# Mutating a nanobody against an Lrp/AsnC regulator

The target was an Lrp/AsnC family transcriptional regulator from Streptomyces.

Target sequence: MIRGYTAVIEDSRAGMLQAFIEIRLLGATDSDEIEGIAESIPEIEESHSIAGTSDALLKLRVRDVKHLQQVINAVRRTGKVEGTKTFIIMNTWTRATARAGTP

Starting nanobody, numbered sequentially along the chain: QVKLQESGGGLVQPGGSLRLSCASSVPIRPFNEQGWYRQAPGKQRELVAGIDPNGLIIYADSVKGRFTISRDDAKNTVFLQMNSLTTEDTAVYYCNASYEKKLEQRDYWGQGTQVTVSS

In silico complex, binder last:
């Protein structure tokens, strides 16, 4: 059986920072508002609605810590947010999936 | 623990002026940003003006040149001077303060003050 390999390329090259912003929305703000927040902020690459004490997890890419602070402020300035918590991604591991070979 | 109280709202004719005040129960210098937001009936809350402790100020395009945000650290108060008011400025105005520590940010909001511009 012959198996192939898949290369995984990490996006943190060239000094870019990646982070998650965990969001708690104000009061009765509709969860559909999360996508609107993400669309308004180009640095946001993914928007995840989550279950628990918080409402969303946003994944973003920025140049540095100052740029990260600007994005956090942009999220807050939508006026829809009660609070945020930010996690800077220090490293990423991804499971490579071996391709099933042909006999 | 942090309480924000707006005052200065009311009824005013078009072209008139109002000054909003936001008193904080705690010192305002530690906040990352303070600001004013507004919400008209049937509309989403929007930023009007923001100010940080370094004096960096932002305004919504619709209010530039007419509104001025300022702060008085000794009185723990942020102000919004609103000149040349139009009926489109009618909204509930909310004071906001943002505090950040160790990448955790929390926003505090006042109860709002009504501004009505009507002839």

All structures and binding effects were computed rather than measured, so they may be mistaken.

## E33L and R106I

Binder E33, in CDR1, formed salt bridges with target R76 and R77, while binder R106, in CDR3, grazed target E82 and G83. The predicted effect was strongly negative. No reliable complex was modelled, but a likely cost was that leucine cannot balance the arginines' charge.

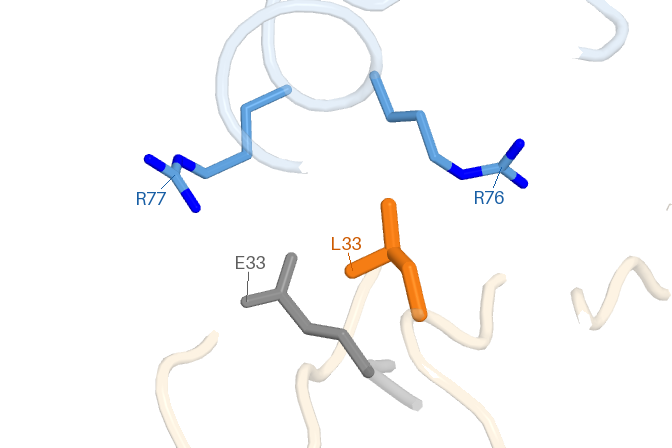
E33L beside target R76 and R77, with the old side chain gray, the new one orange and target residues blue. In every panel, a dashed line is a polar contact in that particular model; the text follows the consensus of the predictions, so the two can differ.

## S98R, E104K, Q105M and R106Y

In the starting CDR3, S98 hydrogen-bonded to target R76, E104 lay against target K85, and R106 made little contact. Binder Q105 touched target R76 and paired backbones with target T84. This mutant was predicted to diminish binding greatly, and its placement was uncertain. Added positive charges may have repelled an already basic surface.

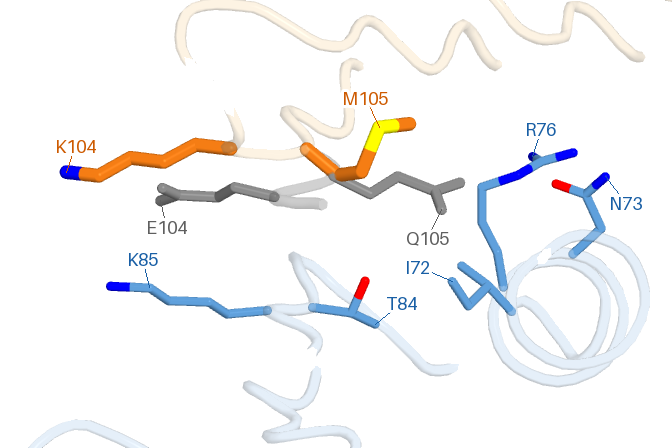
Q105M and E104K, overlaid on the earlier pose, near target R76, T84 and K85.

## E33L, S98A and D107N

All three original side chains engaged target R76, the acids through salt bridges and the serine through a hydrogen bond. By the score, the mutant was far inferior to the start. It gave no dependable pose, plausibly because that arginine lost several polar partners at once.

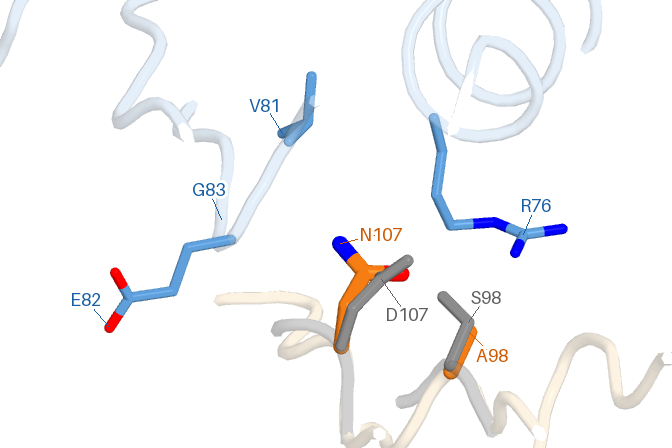
D107N and S98A, overlaid on the earlier pose, near target R76, V81 and E82.

## E33Q, S98W, L103S and E104D

Binder E33 and S98 held target R76, L103 rested on target T86 and I88, and E104 met target K85. A large loss of binding was predicted, with no trustworthy contacts to inspect. Lost charge, crowding by tryptophan and reduced hydrophobic packing were all possible causes.

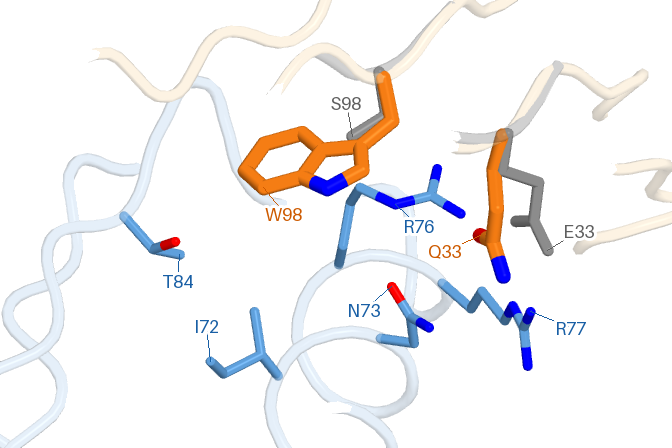
E33Q and S98W, overlaid on the earlier pose, near target N73, R76 and R77.

## S98M, Q105H and D107E

Binder S98, Q105 and D107 all pressed against target R76. Replacing them had a strongly negative predicted effect and left the pose unresolved. Since glutamate preserved the charge at 107, the trouble may have been fitting bulkier groups around the arginine.

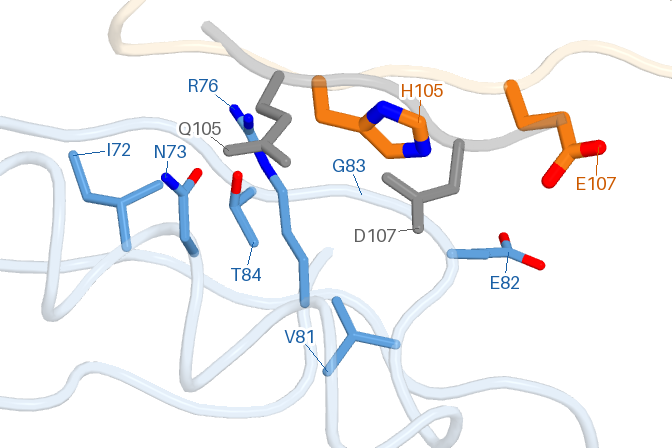
Q105H and D107E near target R76, E82 and T84.

## E33K, I58Y and L103T

Binder E33 bridged target R76 and R77, I58 in CDR2 touched the latter, and L103 covered target T86 and I88. The mutant proved far inferior by the score and could not be placed reliably. Lysine facing two arginines was a natural suspect, although threonine also offered less hydrophobic surface than leucine.

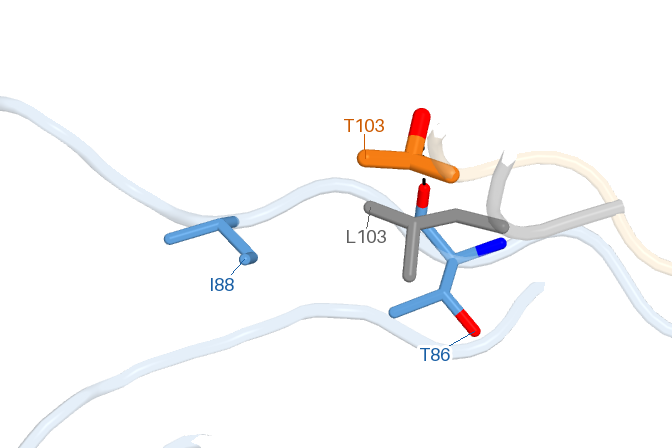
L103T beside target T86 and I88.

## E33Y, I58W, S98D and Q105E

Binder E33, S98 and Q105 contacted target R76, while E33 and I58 reached target R77. These mutations were predicted to diminish binding, so the start remained the best design so far. The geometry was uncertain; perhaps the new acids could not make up for the original salt bridges, or the aromatic rings fitted poorly.

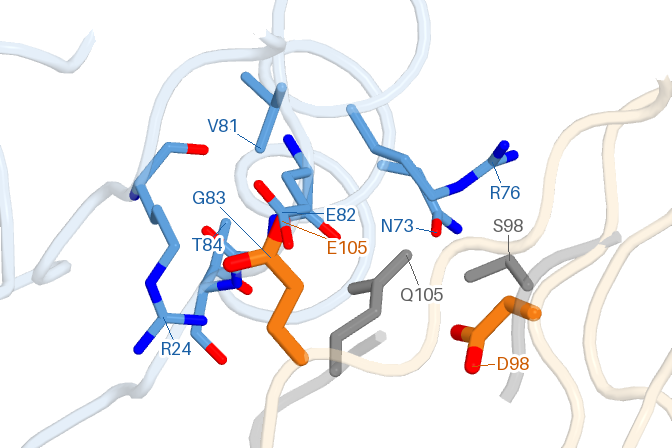
Q105E and S98D, overlaid on the earlier pose, near target N73, R76 and T84.

## Y99L, E100Q and D107L

Binder Y99 and E100 had no persistent target contacts. Binder D107 formed a salt bridge with target R76 and paired backbones with target E82. The predicted effect was positive, and this mutant became the best design so far.

Binder L107 kept the backbone bond and packed against target R76, V81 and E82. Binder Q100 gained a hydrogen bond to target Q69, and Q105 gained one to target R76. Arginine has a nonpolar stem as well as a charged tip, so leucine packing may have repaid the lost salt bridge while binder E33 still supplied negative charge. No mutation could be credited alone.

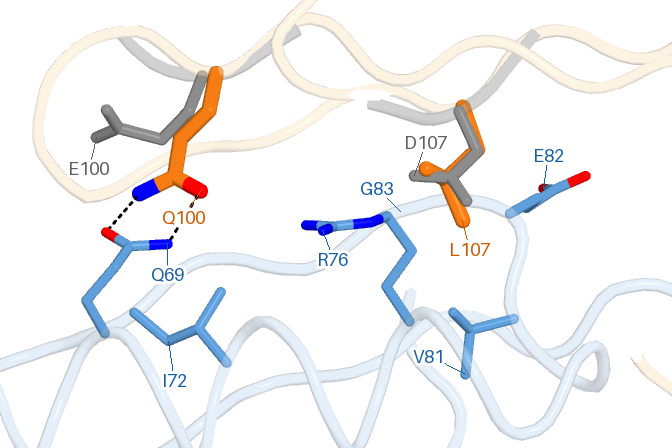
D107L and E100Q near target Q69, R76, V81 and E82.

## I58L, L103A and E104D

In the updated binder, I58 touched target R77, L103 lay on target T86 and I88, and E104 brushed target T84 and K85. Predicted binding fell sharply, and no convincing pose emerged. Two mutations were conservative, which suggested that trimming leucine to alanine removed useful packing.

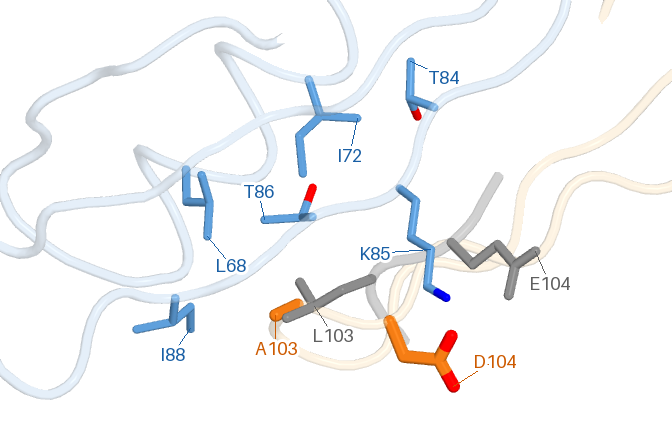
L103A and E104D near target K85, T86 and I88.

## E104D and Q105S

Binder E104 only skimmed the target, whereas Q105 hydrogen-bonded to target R76, T84 and the backbone of I72. The pair was predicted to boost binding, and both mutations were carried forward.

Binder D104 packed against target K85 and hydrogen-bonded to the backbone of target T86, while S105 kept the bonds to target T84. Binder S98 regained its hydrogen bond to target R76. Binder L103 reached target I72 and exchanged its backbone pairing with target T86 for another hydrogen bond to that residue. Shorter side chains may have let CDR3 settle more snugly along the target strand.

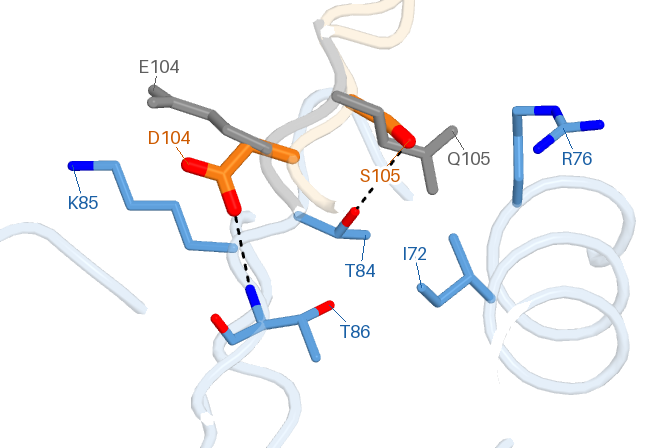
Q105S and E104D near target R76, T84, K85 and T86.

## E33V, L103I, D104E and L107F

Binder E33 paired with the target arginines, L103 and D104 gripped the region around target T86, and L107 lay against target R76, V81 and E82. This mutant was far inferior by the score. Without a credible pose, lost salt bridges could not be separated from a poor fit of the reshaped CDR3 side chains.

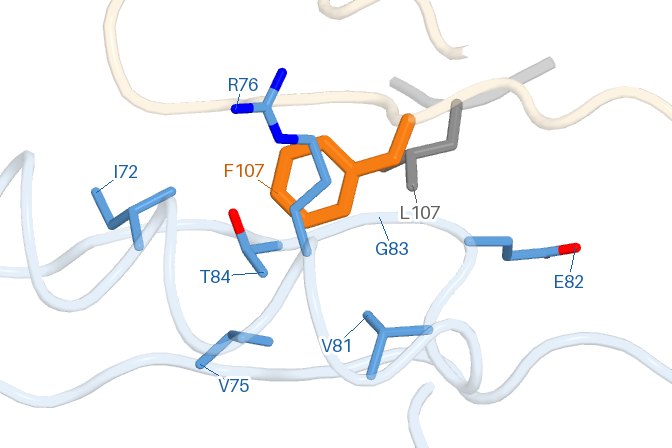
L107F near target R76, V81 and E82.

## D52T and K101S

Neither binder D52, in CDR2, nor K101, in CDR3, touched the target consistently. The predicted effect was strongly negative, and the complex became uncertain. Direct contacts did not explain this result.

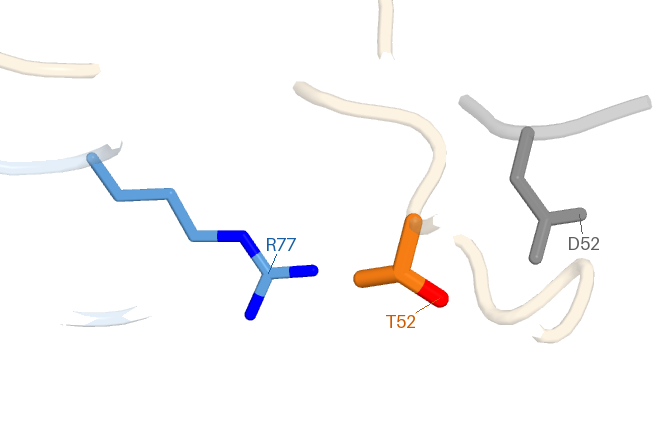
D52T, overlaid on the earlier pose, near target R77.

## S98Y and S105Y

These binder serines hydrogen-bonded to target R76 and T84, respectively. The tyrosines were predicted to diminish binding severely. No reliable arrangement was found, perhaps because two large rings could not fit where CDR3 ran close to the target.

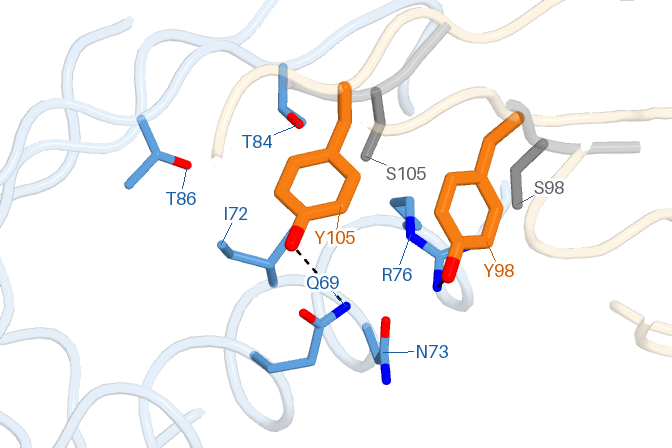
S105Y and S98Y near target I72, R76 and T84.

## R29S, N32D and K101S

Binder N32 lightly touched target R76, while R29 and K101 had no lasting contacts. By the score, the mutant fell far below the best design so far. Its pose was doubtful, and the earlier contacts offered little explanation. Both mutants containing K101S fared badly, hinting at an indirect role in loop shape.

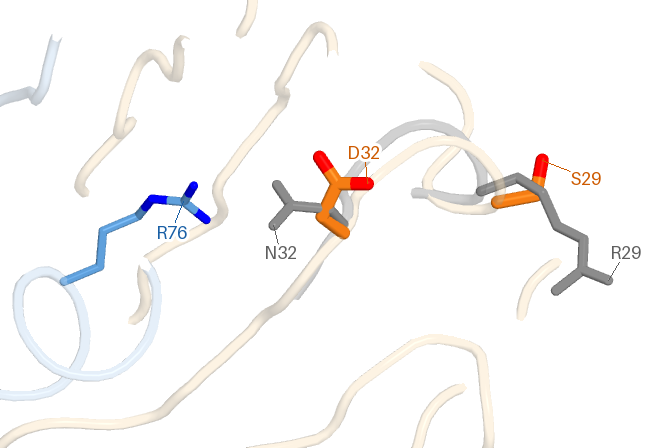
N32D and R29S with target R76.

## L56S and S98A

Binder L56 had no regular target partner, and S98 hydrogen-bonded to target R76. The predicted effect was neutral, and the mutant was not kept. Binder A98 still packed against the arginine without the hydrogen bond. Elsewhere, binder E33 lost its packing on target R76, and binder R45 met target L26. Small size may therefore have mattered more at 98 than the hydroxyl.

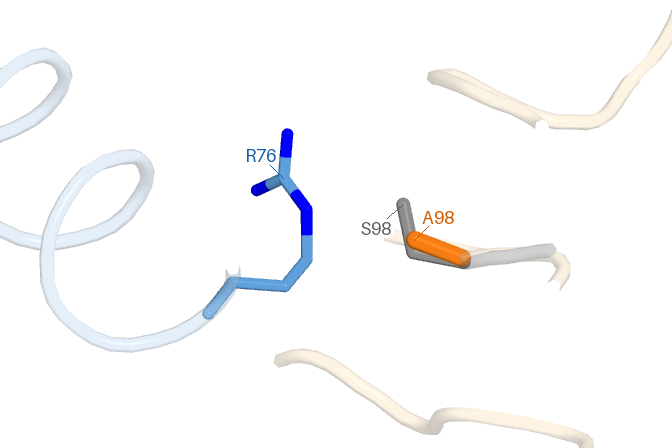
S98A beside target R76.

## Q34N, N54G, L56S and I57T

Binder Q34 in CDR1 and N54, L56 and I57 in CDR2 all lacked sustained target contacts. The mutant was superior by the score and became the best design so far. The replacements made no steady contacts either, so the interface did not explain the gain; altered loop conformation was one possibility.

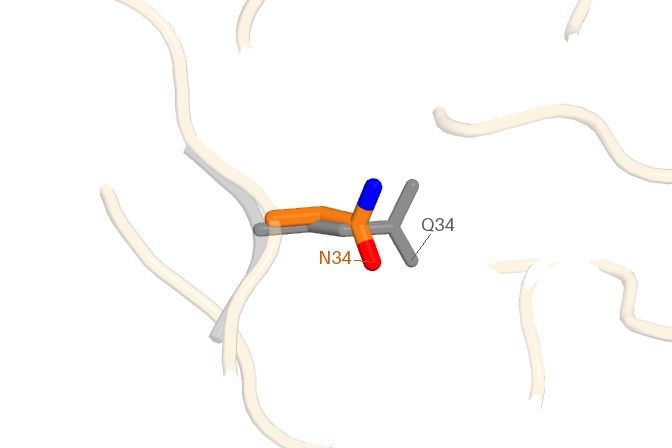
Q34N, with no target residue near enough to be drawn.

## I28L, N32D, S98A and L107N

Binder I28 made no stable contact, N32 grazed target R76, and S98 hydrogen-bonded to it. Binder L107 packed against target R76, V81 and E82. The predicted effect was negative, and the mutations were dropped.

Binder N107 hydrogen-bonded to the backbones of target R76 and V81 but lost the packing on V81 and E82. Hydrogen bonds from binder positions 98, 100 and 109 also disappeared. Since S98A had seemed tolerable earlier, lost leucine packing was a plausible cause, though the CDR1 mutations could have contributed.

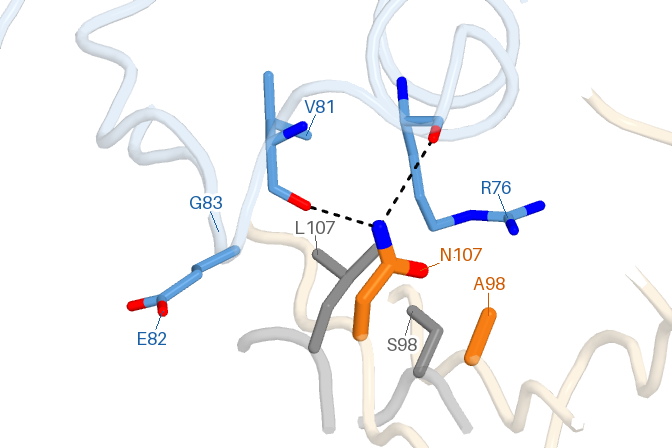
L107N and S98A near target R76, V81 and E82.

## The final design and what the target favored

The best design overall combined Q34N, N54G, L56S, I57T, Y99L, E100Q, E104D, Q105S and D107L. It was far superior to the start by the score, with a confidently modelled interface.

Final sequence: QVKLQESGGGLVQPGGSLRLSCASSVPIRPFNENGWYRQAPGKQRELVAGIDPGGSTIYADSVKGRFTISRDDAKNTVFLQMNSLTTEDTAVYYCNASLQKKLDSRLYWGQGTQVTVSS

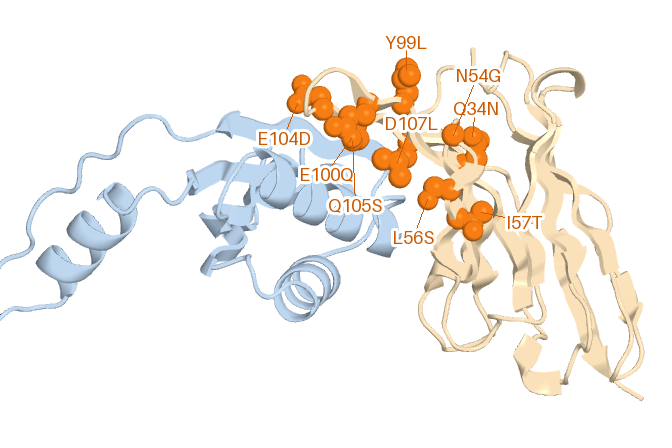
The final complex, with the target pale blue, the binder pale orange and side chains that differ from the start as orange spheres.

The predictions favored a binder that surrounded R76 and R77 on the target helix and laid CDR3 along the target strand from E82 to I88. On the binder, that meant an acid at 33 for the arginines, small residues at 98 and 105, and leucines at 103 and 107 for hydrophobic packing. Glutamine at 100 reached target Q69, and aspartate at 104 suited target K85 and T86. The binder framework completed the site, with Y37, Q44, L47 and W109 together contacting target L26, R77 and G79 to V81.

The predictions disfavored mutants that removed the binder's acid at 33, added positive charge opposite the basic patch, put bulky groups at 98 or 105, or replaced either leucine. Changes at binder D52 and K101 also called for caution despite their lack of steady contacts. Because every mutant carried several mutations, each of these preferences remained an inference.